Minibinder design against a Rhodococcus DUF3558 protein

The target was a DUF3558 domain-containing protein from an unclassified Rhodococcus.

Target sequence: MSVTRWWVAGLVGVLASVAGCGGATEGAPIAESSTSSVVATPVADEPWDPCTIPDSAVEAAGLDVESKSTNLFGDAPLSTEWKTCIWTDPDPGSWYFLGVFSGFHTLNDLQSNDRFGQFTKVDELGGYEFLRADRPSGRSCGFALEVEQGLVYFVLDTMGSEEPQGDPCVEIMRIAGSLHSSLPPAAS

Starting binder: GFSPGQQETLRKVQEAIERLKRFMEEKGLLDDPEARKALKKLEILYQTLVNMFSQMTEEEKRRLDQ

This is the structural model for those sequences.
């Protein structure tokens, strides 16, 4: 049994071998701004972070709160344009995971990507269901909506090693509906 | 399509998935909870990279290739 734990840790460690971000531990001197104005409501410098969805909302949506993952490659994100958060459904019998992506982008940006297609309007949630072109029907489903800060999209994917226990499009619509009040306000 | 750097990253992750599956088959670990958890993590990584790479700008793709 101890042999199993050894090789598992080794395999995961190899894939996380992207050089770790080490450097940002030095405290910069606090620059005092002498500008004495009431700060206007700040315009966000970064997209809304989906990992800020409350754990209670995540649990109510039927996701495993303890599975939350925000950082696939240590401290350095692959993209500075997209915030990402990931959850799985609970064990035992976990068969899918959800990625939530948020960025300063438009629905047209997403639609211009040839890897996503078959966009269908979902009036009740103010967004669009879509499919990944590189996966068979029944193995993935997406949902995208424009919010005041930009675009939020969800992708629900199945594990290749697991049989799907439902329809990804049915599940993603249920989850999006459950999480809808936790998202930024819709674009006007 | 994906840039050469993106393709190489995806290939490495896919190769790790296949190696883990073969190891699990050879050692009778297909139902082992820890082995299955590791496999799920790699599959999540792969699909998340596909979804994220689909939305990277041309500038970001060039940086990854260097």
């Amino acid at each position: 049994m101890s042999v199993t734990r050894w090789w598992v840790a080794g395999l995961v460690g190899v894939l996380a071998s992207v050089a770790g971000c080490g450097g940002a531990t030095e405290g910069a001197p606090i620059a005092e701004s002498s500008t004495s104005s009431v700060v206007a409501t700040p315009v966000a410098d970064e997209p809304w972070d989906p990992c800020t969805i409350p754990d209670s909302a995540v649990e109510a949506a039927g996701l495993d709160v303890e599975s939350k993952s925000t950082n696939l490659f240590g401290d350095a994100p692959l993209s500075t344009e997209w915030k990402t958060c990931i959850w799985t459904d609970p064990d035992p019998g976990s068969w899918y995971f959800l990625g939530v992506f948020s960025g300063f982008h438009t629905l047209n940006d997403l639609q211009s990507n040839d890897r996503f297609g078959q966009f269908t309007k979902v009036d009740e949630l103010g967004g669009y269901e879509f499919l990944r072109a590189d996966r068979p029907s029944g193995r993935s489903c997406g949902f995208a909506l424009e919010v005041e800060q930009g675009l939020v999209y969800f992708v629900l994917d199945t594990m290749g090693s697991e049989e799907p226990q439902g329809d990804p499009c049915v599940e993603i619509m249920r989850i999006a509906g459950s999480l809808h009040s936790s998202l930024p306000p819709a674009a006007s | 399509g994906f840039s050469p750097g993106q393709q190489e990253t995806l290939r490495k992750v896919q190769e790790a998935i296949e190696r883990l599956k073969r190891f699990m088959e050879e050692k009778g670990l297909l139902d082992d909870p820890e082995a299955r958890k590791a496999l799920k993590k790699l599959e999540i990584l792969y699909q998340t990279l596909v979804n994220m790479f689909s939305q990277m700008t041309e500038e970001e793709k060039r940086r990854l290739d260097q």

Every structure and binding outcome here was computed, not measured.

Candidate 1 combined F23Y and E43M. Binder Phe23 had rested against target Trp7, while Glu43 had hydrogen-bonded to target Gly160 and Ser161. I'd call the pair a heavy loser for predicted binding. No reliable pose emerged, so neither replacement could be singled out.

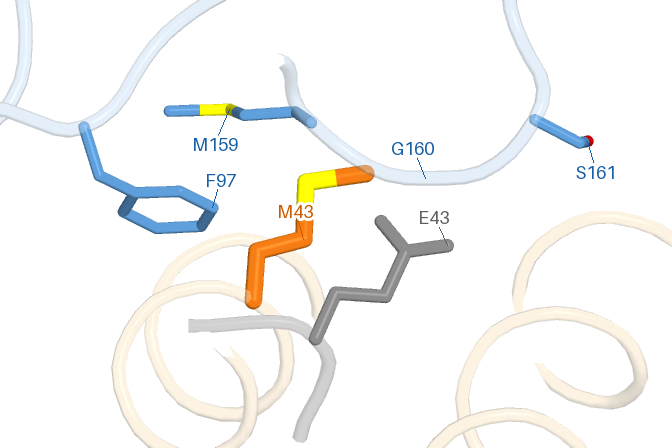
E43M near target Met159, Gly160 and Ser161, with the old side chain gray, the new one orange and target residues blue. Here and below, any dashes link polar atoms that lie close in one sampled model; a bond that most other predictions lack is treated as absent in the text.

Candidate 2 made L20F and L49N in the starting binder, whose two leucines had touched target Leu11 and Phe73, respectively. It was classified as affinity-reducing in the prediction. Its placement was uncertain, though crowding at 20 or lost hydrophobic contact at 49 might have contributed.

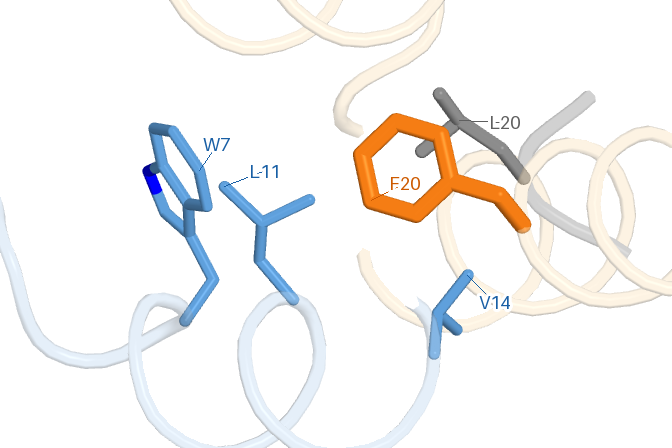
L20F beside target Trp7, Leu11 and Val14.

Candidate 3 was K40H, in the second helix, where the lysine had hydrogen-bonded to target Ser94 and leaned on Met159. The model suggested that this left affinity higher than before. His40 kept the Met159 contact and hydrogen-bonded to target Glu162, so a compact polar ring probably suited this loop. This became the working design.

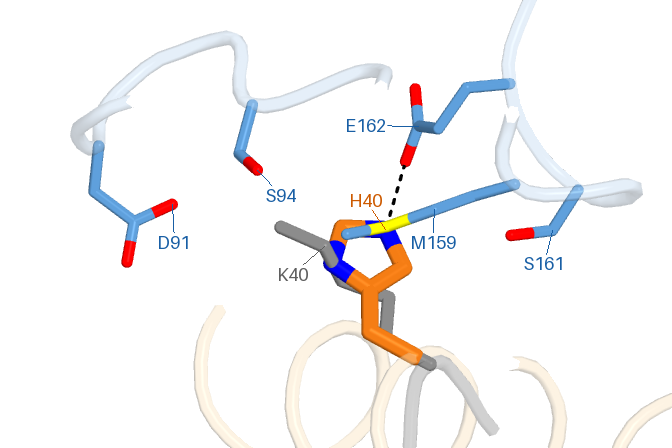
K40H among target Ser94, Met159 and Glu162.

Candidate 4 introduced K37Y at a lysine that had only grazed target Asp91. The variant was dropped, with weaker predicted binding. Tyr37 found no lasting partner, and removing a positive charge near the aspartate may have been the cost.

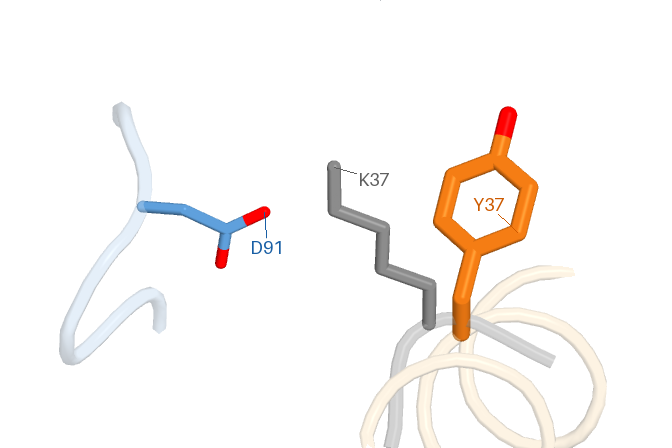
K37Y near target Asp91.

Candidate 5 paired K21Q with H40K. Binder Lys21 had no persistent contact, while His40 had engaged target Met159 and Glu162. The pair weakened predicted affinity. Gln21 stayed off the target, and Lys40 formed a salt bridge with target Asp91 but lost Glu162. This fitted a preference for histidine at 40, although K21Q could have contributed.

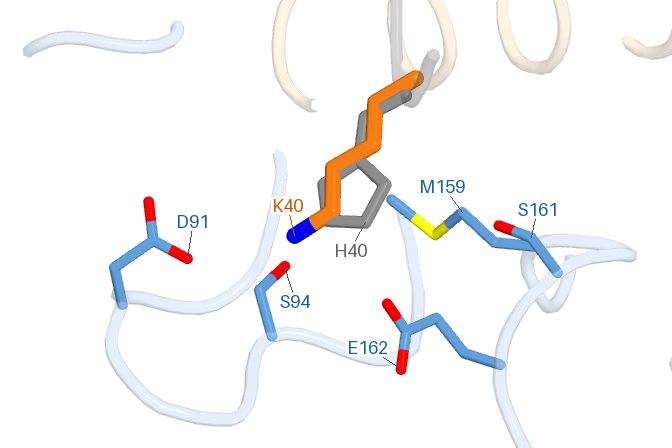
H40K among target Asp91, Met159 and Glu162.

Candidate 6 combined E43Y and I44M. Binder Glu43 had hydrogen-bonded to target Ser161, and Ile44 had nestled against target Ile86, Phe97 and Met159. I'd call this a large loss for modelled binding. Without a dependable pose, there were no contacts to explain it.

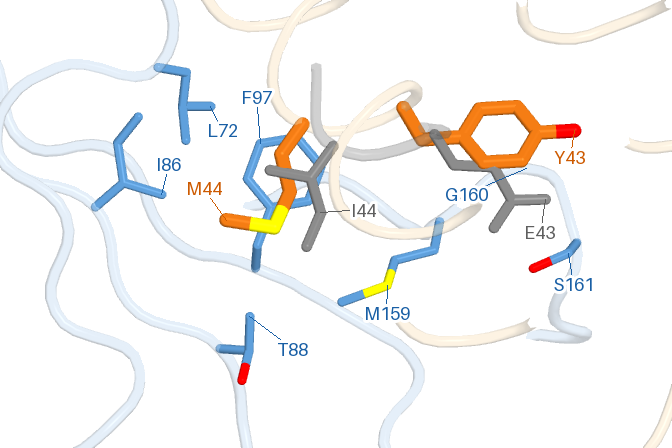
E43Y and I44M near target Ile86, Phe97, Met159 and Ser161.

Candidate 7 carried L20A and Q47K. Binder Leu20 had touched target Leu11, while Gln47 had lain against target Phe97 and Arg135 and hydrogen-bonded to Arg132. The computed classification was affinity-enhancing. Ala20 only brushed target Leu11 and Val14. Lys47 formed a salt bridge with target Asp157 and hydrogen-bonded to the Thr158 backbone, perhaps offsetting repulsion from Arg135 and Arg139. Both replacements entered the working design, with the credit undivided.

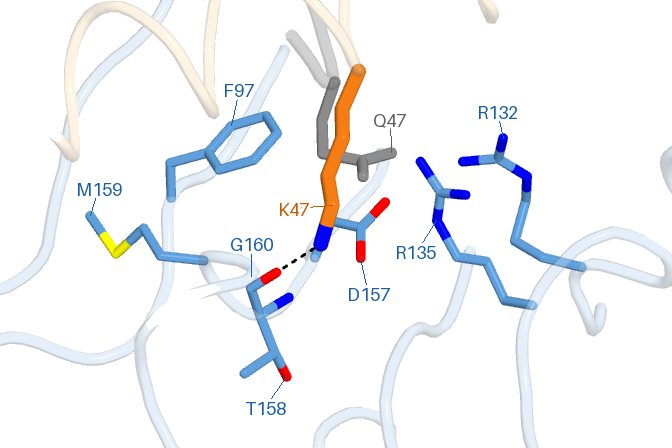
Q47K among target Phe97, Arg132, Arg135, Asp157 and Thr158.

Candidate 8 made E43N and M56Q. Binder Glu43 had hydrogen-bonded to target Gly160 and Ser161, whereas Met56 had scarcely reached target Leu78. The model put affinity far lower than before. It could not place the binder convincingly, leaving the cause open.

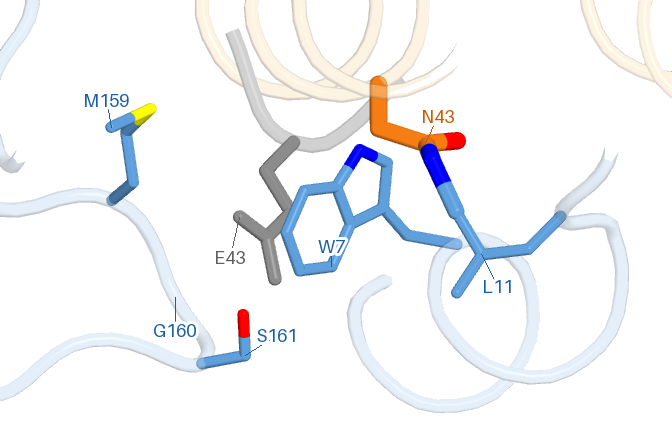
E43N near target Met159, Gly160 and Ser161.

Candidate 9 joined E43Y, at the same hydrogen-bonding glutamate, with F53A, at a phenylalanine lacking any regular target contact. The variant brought no real gain or loss in predicted binding and was not kept. Tyr43 lay along target Met159, Gly160 and Ser161 without hydrogen bonds. Ala53 met target Trp82 and Tyr153, bonding to the latter through its backbone. Tyrosine could therefore fit at 43, which cast suspicion on I44M in candidate 6, though the backgrounds differed.

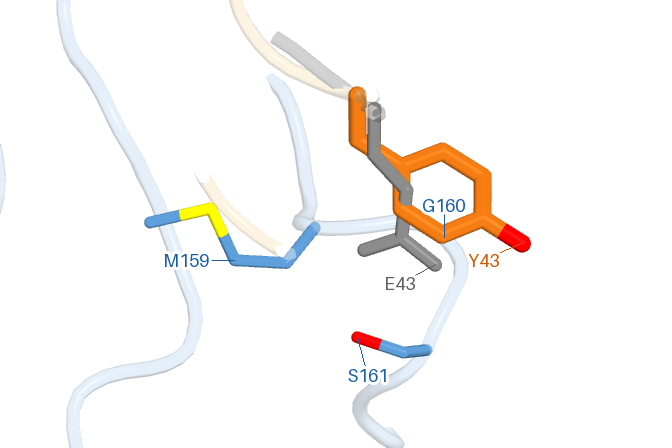
E43Y beside target Met159, Gly160 and Ser161.

Candidate 10 was L45Q, at a leucine that had rested on target Leu72 and Phe73. It left predicted affinity about as it was. Gln45 lost Phe73 but still touched Leu72 and hydrogen-bonded to its backbone, plausibly an even trade. The working design kept leucine.

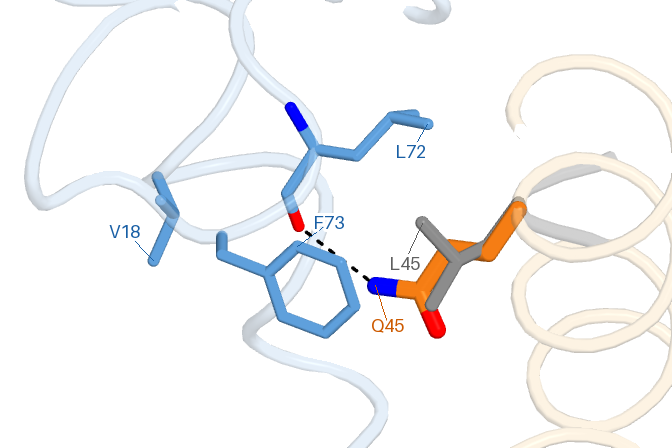
L45Q near target Val18, Leu72 and Phe73.

Candidate 11 combined K47E and Q55V. Binder Lys47 had paired with target Asp157 close to Arg135 and Arg139, and Gln55 had touched target Trp82. I'd call the pair a winner for predicted binding. Glu47 formed salt bridges with target Arg132 and Arg135, despite sitting near Asp157. Val55 settled against target Trp82, Leu110, Phe116 and Tyr153. The mixed charges around 47 seemed to offer partners for either sign, while the hydrophobic pocket plausibly suited valine. Neither effect was isolated, and both replacements were carried forward.

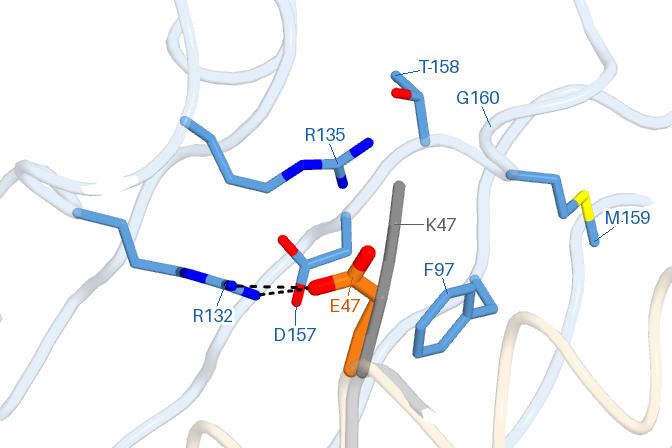
K47E among target Phe97, Arg132, Arg135 and Asp157.

Candidate 12 introduced L42V, where the leucine had contacted target Leu15 and Phe73. The prediction classed it as affinity-neutral, and it was set aside. The shorter Val42 reached only Leu15, suggesting that this position's contact with Phe73 was dispensable.

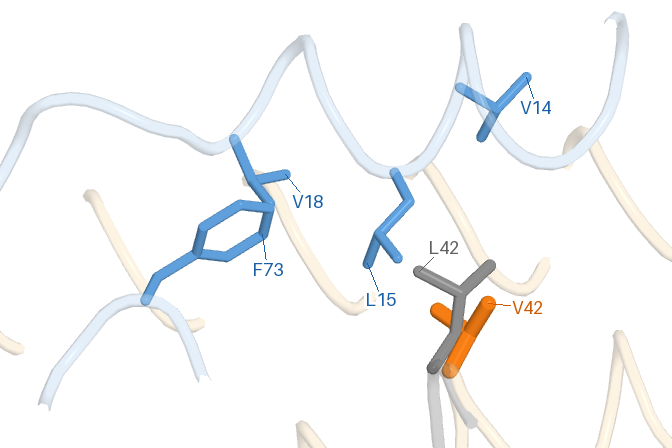
L42V near target Leu15, Val18 and Phe73.

Candidate 13 made M52V and T57S. Binder Met52 had spanned target Leu78, Ser79 and Phe101, and Thr57, in the loop after the second helix, had just skimmed target Glu81. The model suggested higher affinity than before. Val52 retained only Phe101, Ser57 hydrogen-bonded to Glu81, and binder Thr48 now reached Leu78. Smaller side chains may have let this end sit closer, though their separate roles were unresolved. Both joined the working design.

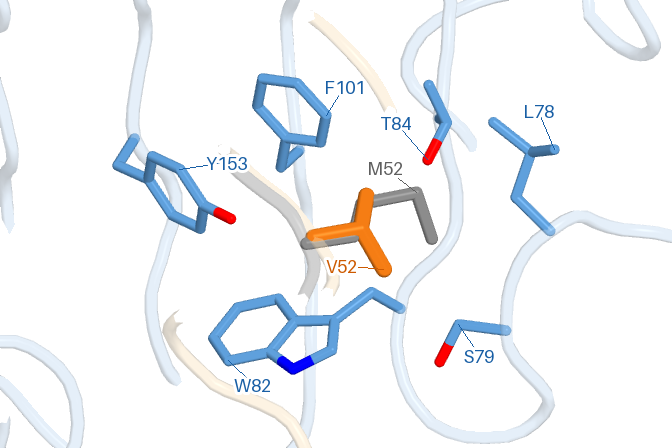
M52V near target Leu78, Ser79 and Phe101.

Candidate 14 was E43L alone. The glutamate had lain along target Met159, Gly160 and Ser161, hydrogen-bonding to the serine. The variant neither gained nor lost appreciably in computed binding and was not adopted. Leu43 made only faint contact with that loop and target Phe97. The glutamate's hydrogen bonds thus appeared nonessential, and their loss alone was unlikely to explain the earlier large drops.

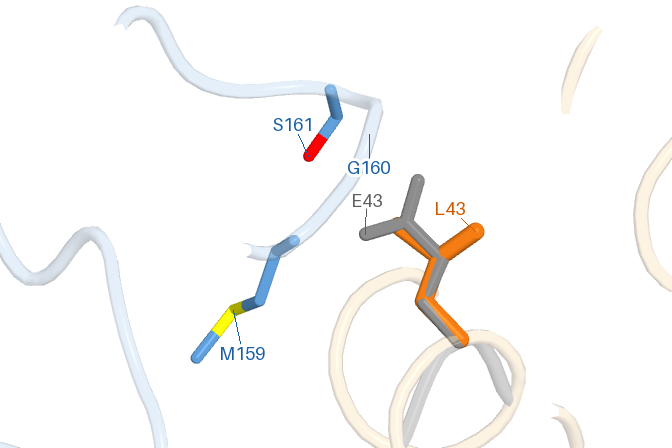
E43L beside target Met159, Gly160 and Ser161.

Candidate 15 paired N51S with V55L. Binder Asn51 had hydrogen-bonded to target Arg132, Asp157 and Tyr153 while touching Phe101, Phe116 and Val155. Val55 had occupied the pocket by target Trp82. Together the replacements weakened predicted affinity. Ser51 kept only Phe101 and the backbone bond to Tyr153, whereas Leu55 kept all the valine's partners and added target Asn113. Serine's short reach seemed the likelier cause, although crowding by leucine was possible.

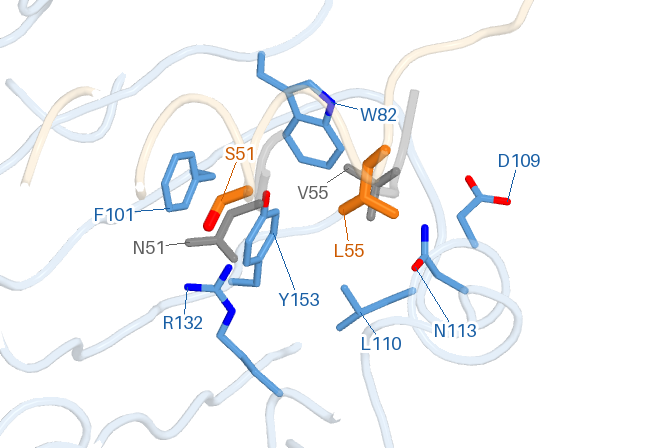
V55L and N51S among target Trp82, Phe101, Leu110, Arg132 and Tyr153.

Candidate 16 combined A16I and F23L in the first helix. Binder Ala16 had lightly touched target Val14, Ser17 and Val18, and Phe23 had covered target Trp7, Gly10 and Leu11. I'd call the pair neutral for predicted binding. Ile16 just reached Leu11, and Leu23 held only Trp7, so this face apparently tolerated thinner packing. The working design stood.

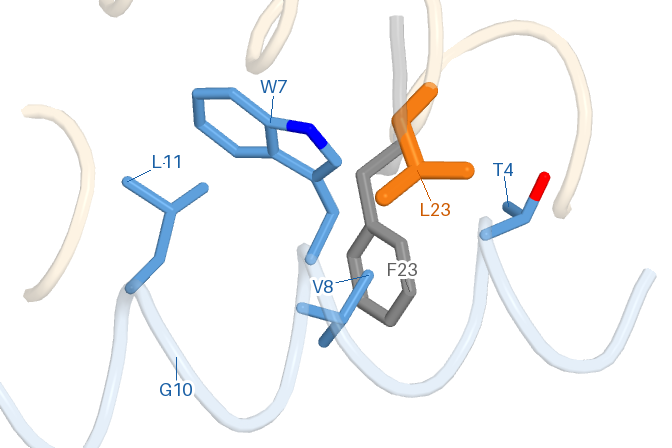
F23L near target Trp7, Gly10 and Leu11.

The best design overall was candidate 13, carrying L20A, K40H, Q47E, M52V, Q55V and T57S relative to the start. Its predicted binding was far better than the starting binder's, with a confidently modelled interface.

Final binder: GFSPGQQETLRKVQEAIERAKRFMEEKGLLDDPEARKALHKLEILYETLVNVFSVMSEEEKRRLDQ

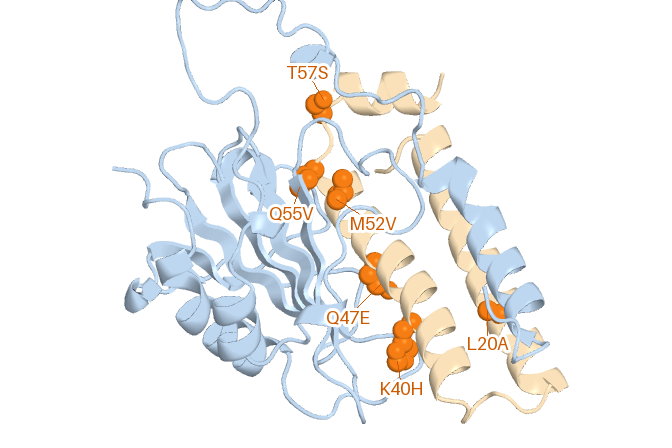
The final complex, with the target pale blue, the binder pale orange and side chains that differ from the start as orange spheres.

The predictions favored an interface carried mainly by the binder's second helix. Histidine at 40, reaching target Met159 and Glu162, was the only improvement shown by a lone replacement. Ile44, Thr48 and Val52 covered the target's hydrophobic strand residues Ile86, Phe97 and Phe101, and a compact Val55 filled the pocket by Trp82 and Tyr153. The favored polar groups were Glu47 facing target Arg132 and Arg135, Asn51 bridging Arg132 and Asp157, Lys37 near Asp91, and Ser57 beside Glu81. Most of these preferences came from paired replacements or retained contacts, so they remained inferences.

The predictions tolerated valine at binder position 42, leucine at 43, glutamine at 45 and leucine at 23 alongside isoleucine at 16. They argued against tyrosine at 37 and lysine at 40. They also disfavored the pairs F23Y with E43M, L20F with L49N, E43Y with I44M, E43N with M56Q, and N51S with V55L.